# Fitting a minibinder to a methionine-rich helical surface

The site on the DUF2383 domain-containing protein from Anaerofustis posed a problem of mixed chemistry. Its helices presented methionines, leucines and aromatic rings among glutamines and charged residues, so a binder had to cover greasy surface without stranding polar groups.

Target sequence: MDNSIRLLEFIFKNAKMGSETIEDLIDINEDLKFRDELIYEKETYDDFVSKVNKLMKKMGKEAKDLSFFTEMQSYLMIKMETLKDKSSEHIAGMLMQGSTMGIVQITKKLREYKDSDKDVVKLAERLLEIEEKNFYELKKYL

Starting three-helix minibinder: MLTEEERELIREAFEVARDSEKKYGFDDEQSARLQRLLAEFESVIENGEDAMSWFLAVRREEQRR

All structures and binding changes here were computed, not measured. Each mutant was built on and compared with the parent, the best design up to that point.

## F to R at position 41

Binder F41, in helix 2, lay against target L76 and M80. The replacement was predicted to compromise affinity severely, and no reliable bound arrangement emerged. A charged group was probably a poor substitute for a ring on this nonpolar patch.

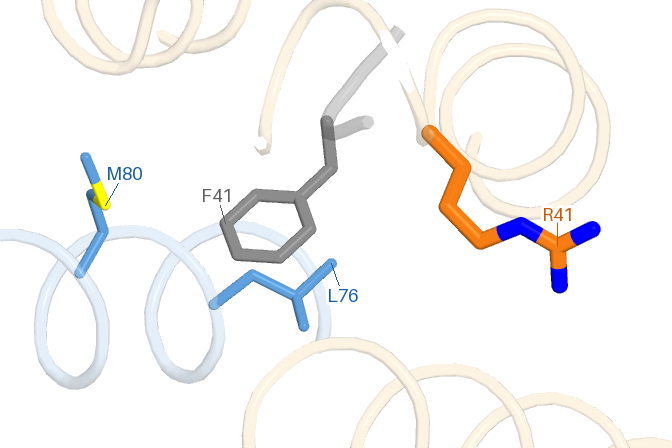
F to R at position 41, overlaid on the parent's pose, with the old side chain gray, the new one orange, and target L76 and M80 blue. Only one of the repeated predictions is pictured each time, with dashes for its possible hydrogen bonds; the description keeps to bonds found in a majority of the models.

## F to L at position 41

The same ring, on target L76 and M80, became leucine. The short version: much worse predicted binding. Leucine still reached both residues, while neighboring contacts shifted and binder L37 lost target L76. Hydrophobicity alone seemed insufficient without the ring's size and shape.

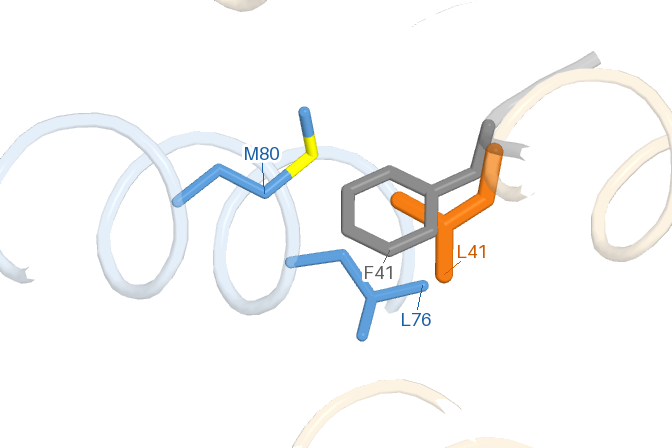
F to L at position 41, with target L76 and M80.

## E to Q at position 12, L to Y at position 37

Binder E12, in helix 1, had no steady partner, while L37, in helix 2, touched target M72, Q73 and L76. The pair was expected to weaken the complex greatly. The mutant could not be placed confidently. Tyrosine may have crowded the site, though neither replacement was tested alone.

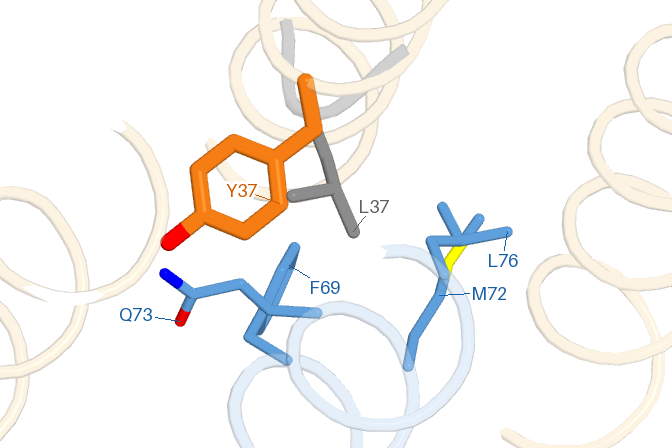
L to Y at position 37, with target F69, M72, Q73 and L76.

## L to R at position 9, I to V at position 45

Binder L9, in helix 1, covered target K79, M80 and L83, and I45, in helix 2, also met M80. Together the replacements sharply weakened the modelled interaction, leaving no dependable pose. Repulsion from target K79 and thinner cover over M80 were both plausible causes.

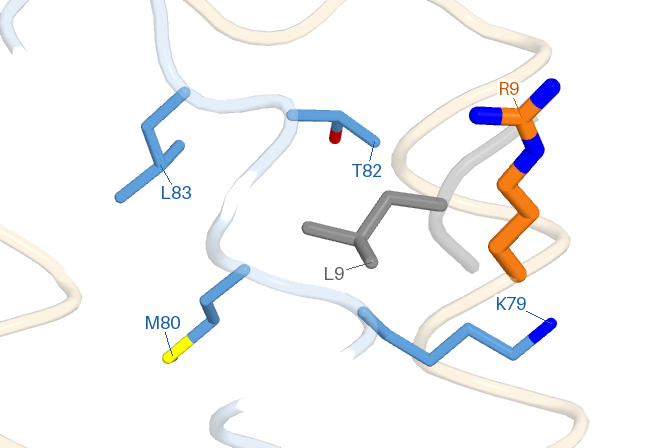
L to R at position 9, with target K79, M80, T82 and L83.

## L to S at position 9, R to Q at position 33

Binder L9 rested on target K79, M80 and L83, and R33, in helix 2, on F69. What these replacements did was reduce predicted binding. Serine only grazed target K79 and L83, whereas glutamine kept F69. A new salt bridge from binder E6 to target K84 apparently could not repay the lost packing.

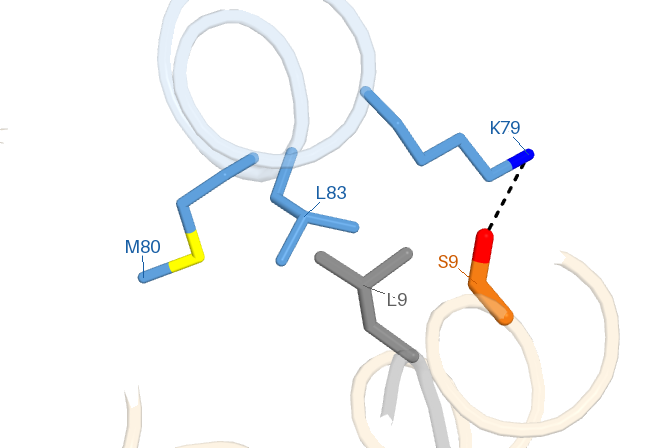
L to S at position 9, with target K79, M80 and L83.

## W to F at position 54, V to A at position 58

In binder helix 3, W54 touched target Q73 and L76, and V58 touched Q73. Computed binding was worse than the parent's. Binder F54 met target M77 and made a backbone hydrogen bond with Q73, which A58 still contacted. Shrinking two neighbors at once may have loosened the fit.

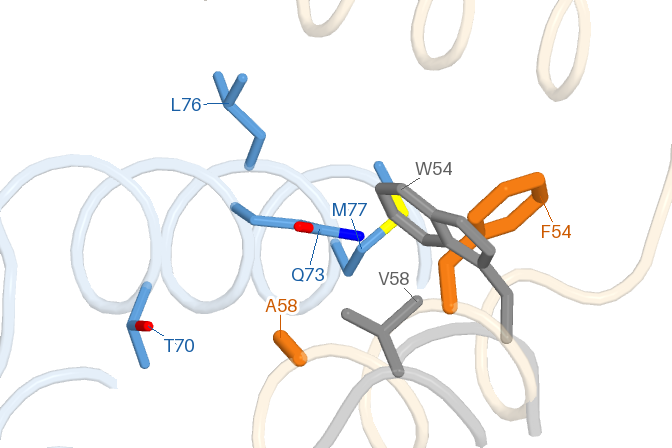
W to F at position 54 and V to A at position 58, with target Q73, L76 and M77.

## L to K at position 9, F to Y at position 41

Binder L9 and F41 together covered target L76, K79, M80 and L83. The double replacement badly compromised predicted affinity, and the binder's placement became uncertain. Either a positive charge near target K79 or a hydroxyl in the nonpolar patch could have been responsible.

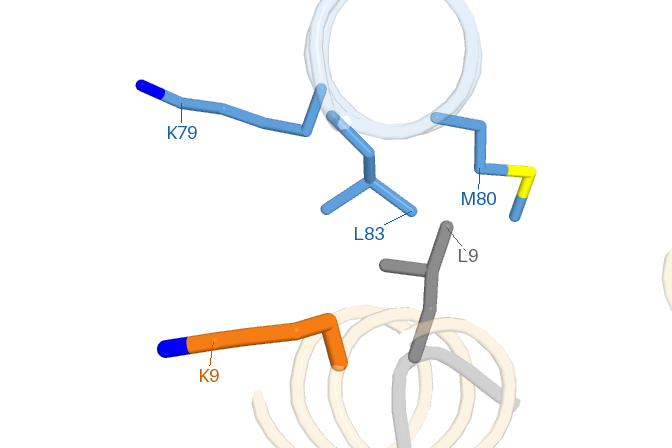
L to K at position 9, with target K79, M80 and L83.

## Q to A at position 63

Binder Q63, late in helix 3, touched target F10 and hydrogen-bonded to Q105. In short, predicted binding was much better, and this mutant became the parent. Alanine sat against target Q105 and made a backbone hydrogen bond with K109, while binder M52 gained packing against target E81 and M94. The smaller side chain probably let the helix seat more favorably.

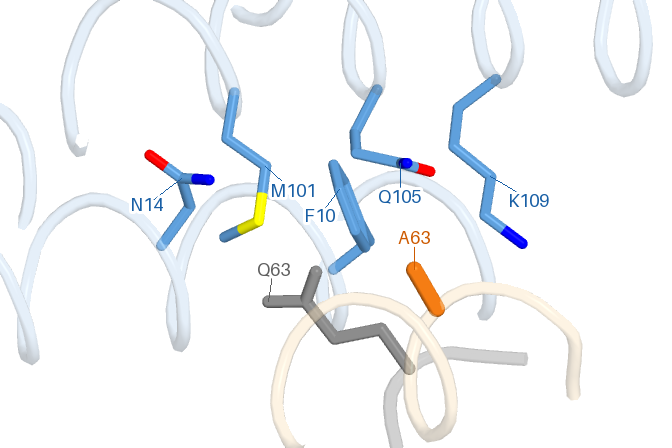
Q to A at position 63, with target F10, Q105 and K109.

## E to W at position 6, R to H at position 33, F to M at position 55

Binder E6 skimmed target M80 and L83, R33 met F69, and F55, in helix 3, contacted M17, Q73, S74 and M77. The set was expected to weaken the complex substantially. Tryptophan added packing and histidine kept target F69, but methionine lost Q73, and binder M52 lost its backbone hydrogen bond with target E81. Disturbance along helix 3 may have outweighed the gains.

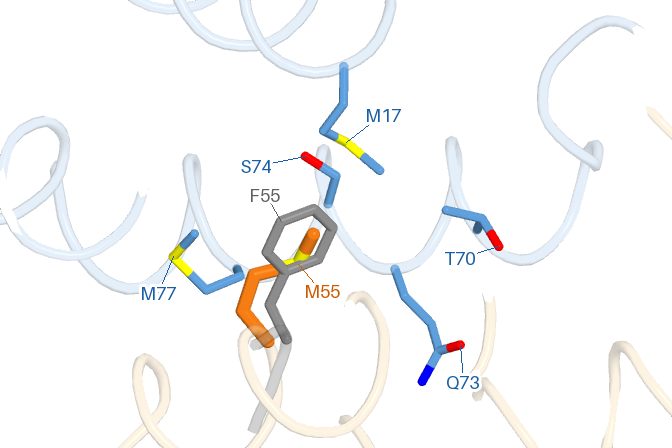
F to M at position 55, with target M17, Q73, S74 and M77.

## L to Q at position 9, L to Y at position 37

In this parent, binder L9 touched target K79 and M80, and L37 touched M72 and Q73. The main point was a far weaker predicted interaction, with no trustworthy pose. The result echoed earlier mutants with a polar residue at 9 or tyrosine at 37, without separating their effects.

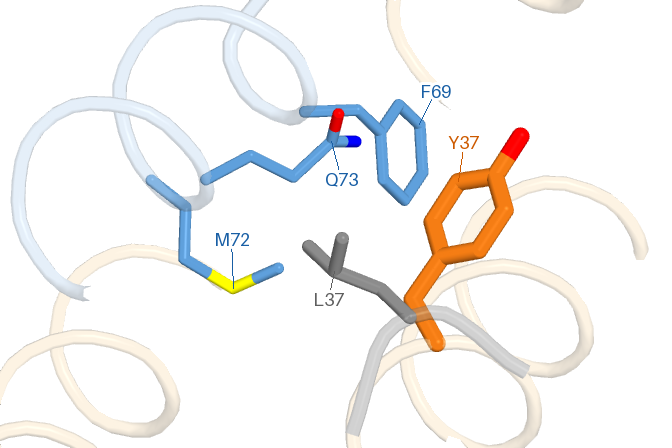
L to Y at position 37, with target F69, M72 and Q73.

## V to I at position 16, R to Q at position 33, M to L at position 52

Binder V16, in helix 1, met target M72, R33 met F69, and M52, in helix 3, spanned M77, E81, M94 and Q97. Their combined effect was to boost predicted binding, and all three replacements were carried forward. Isoleucine also reached target Y75, which gained a hydrogen bond from binder E12, while the other two positions kept their partners. Fuller packing along helix 1 may have helped, but no single replacement could be credited.

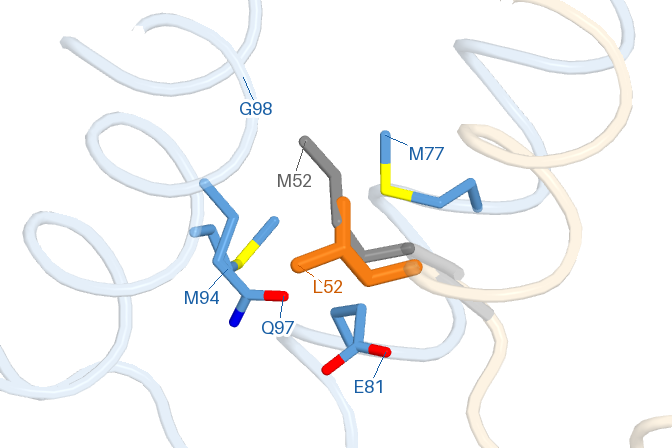
M to L at position 52, with target M77, E81, M94 and Q97.

## L to V at position 38, V to S at position 58

Binder L38, in helix 2, scarcely reached target M72, and V58 lay against Q73. Modelled binding was better than the parent's, and both replacements were kept. Valine remained marginal, serine hydrogen-bonded to target Q73, and binder F41 regained its contact with target M80. A small hydroxyl plausibly suited the glutamine's amide, although position 38 may also have contributed.

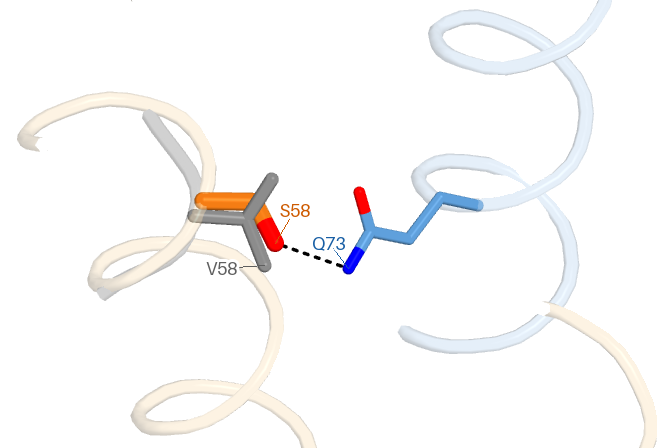
V to S at position 58, with target Q73.

## I to Y at position 16, F to L at position 55, E to H at position 62

Binder I16 touched target M72 and Y75, F55 sat among M17, Q73, S74 and M77, and E62 brushed T70. The replacements were predicted to cost a great deal of affinity. No convincing pose remained, so crowding at 16 and underfilling at 55 were only conjectures.

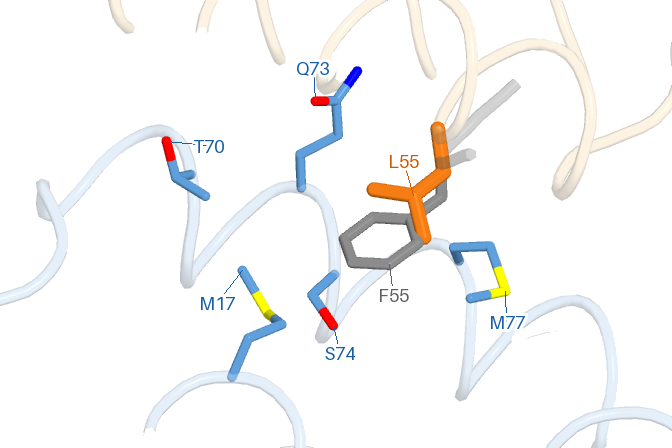
F to L at position 55, with target M17, Q73, S74 and M77.

## Q to T at position 33, V to L at position 38, R to I at position 59

Binder Q33 met target F69, V38 grazed M72, and R59, in helix 3, hydrogen-bonded to Q73 while lying along M101. The prediction in brief: far worse binding. Threonine hardly reached target F69, and leucine had no steady contact. Isoleucine met target F69, M72 and Q73 instead of M101, suggesting a shifted pose, perhaps for want of arginine's reach and hydrogen bond.

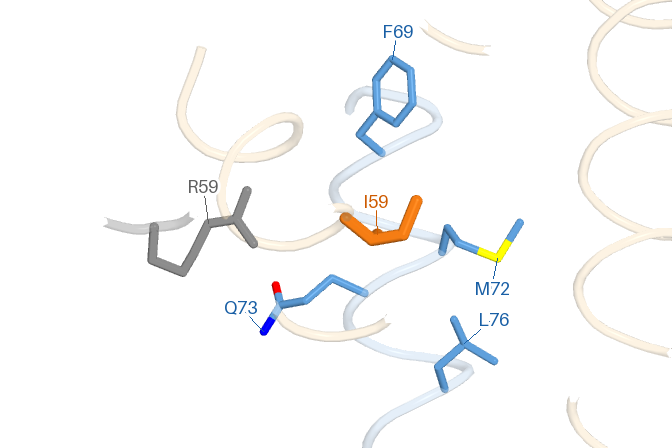
R to I at position 59, with the parent overlaid on the new pose, beside target F69, M72, Q73 and L76.

## F to Y at position 26, A to E at position 51, R to I at position 60

Binder loop residue F26 touched target F68. In helix 3, A51 nestled against target M77, M80 and E81, and R60 met M101. These replacements were expected to destabilize the complex severely, and no pose was credible. Glutamate was a natural suspect, bringing bulk and like charge toward target E81, but it was not tested alone.

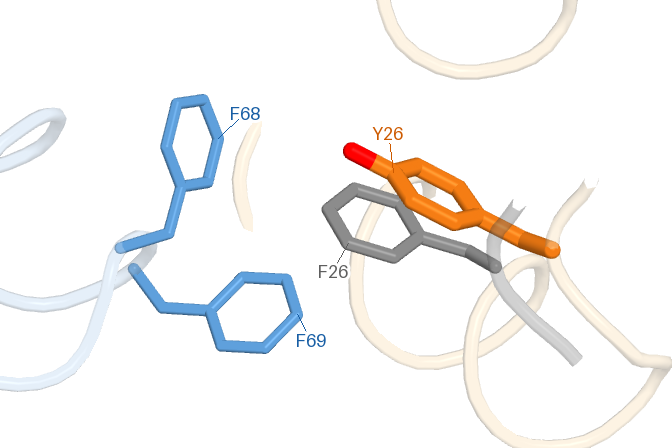
F to Y at position 26, overlaid on the parent's pose, with target F68 and F69.

## Q to Y at position 33, S to N at position 58, R to F at position 59

Binder Q33 touched target F69, S58 and R59 both hydrogen-bonded to target Q73, and R59 also met M101. The thing to know was that the computed interaction weakened drastically. The binder had no secure placement. Larger side chains may have clashed, or the polar pairing around target Q73 may have broken.

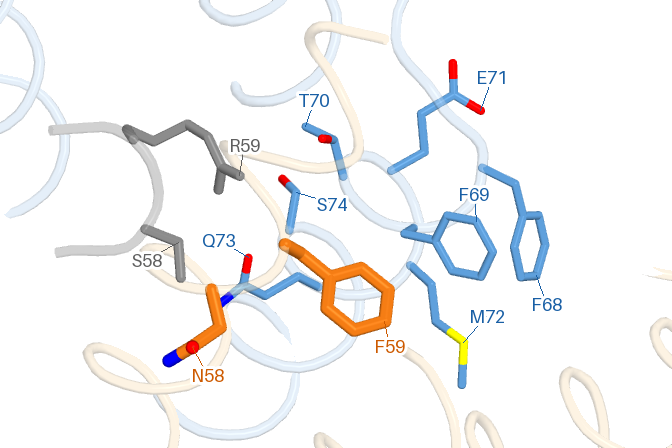
S to N at position 58 and R to F at position 59, overlaid on the parent's pose, with target F68 through S74.

## E to K at position 5

Binder E5, early in helix 1, leaned on target L83. The replacement basically left predicted binding as it was, and the parent was retained. Lysine made the same contact, suggesting that charge mattered little there.

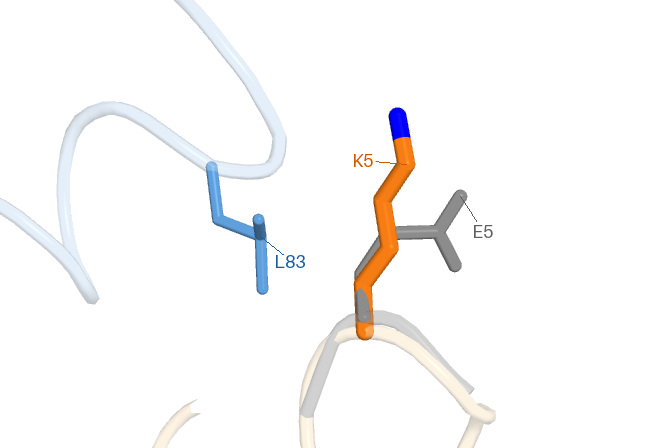
E to K at position 5, with target L83.

## The design and its interface

The best design overall carried I16, Q33, V38, L52, S58 and A63. It had a confidently modelled interface and was predicted to bind far better than the start.

Final sequence: MLTEEERELIREAFEIARDSEKKYGFDDEQSAQLQRLVAEFESVIENGEDALSWFLASRREEARR

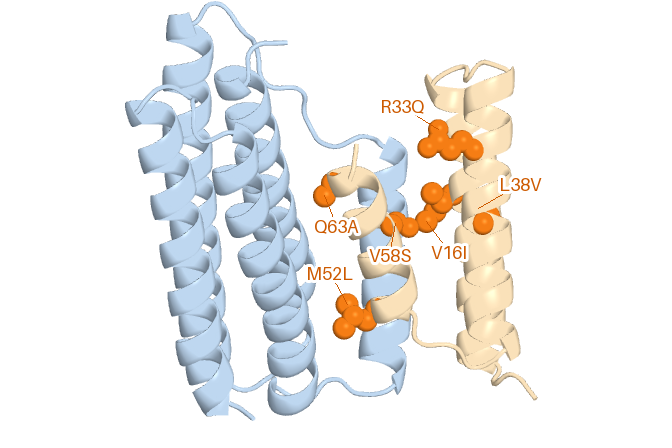
The final complex, with the target pale blue, the binder pale orange, and side chains that differ from the start as orange spheres.

The predictions favored nonpolar cover for the target stretch from F68 to L83, supplied by binder L9, I16, F26, L37 and F41. Phenylalanine at 41 had the most direct support, since even leucine fared far worse. Mutants with polar or charged residues at 9, or tyrosine at 37, also lost ground, though always alongside other replacements.

Along binder helix 3, the favored designs had alanine at 51 and leucine at 52 beside target E81, aromatics at 54 and 55, and serine at 58 and arginine at 59 as hydrogen-bond partners for target Q73. Alanine at 63 gave the only gain traceable to a single replacement. With less certainty, the predictions argued against shrinking those aromatics, adding bulk around target Q73, or placing like charges beside target K79 and E81.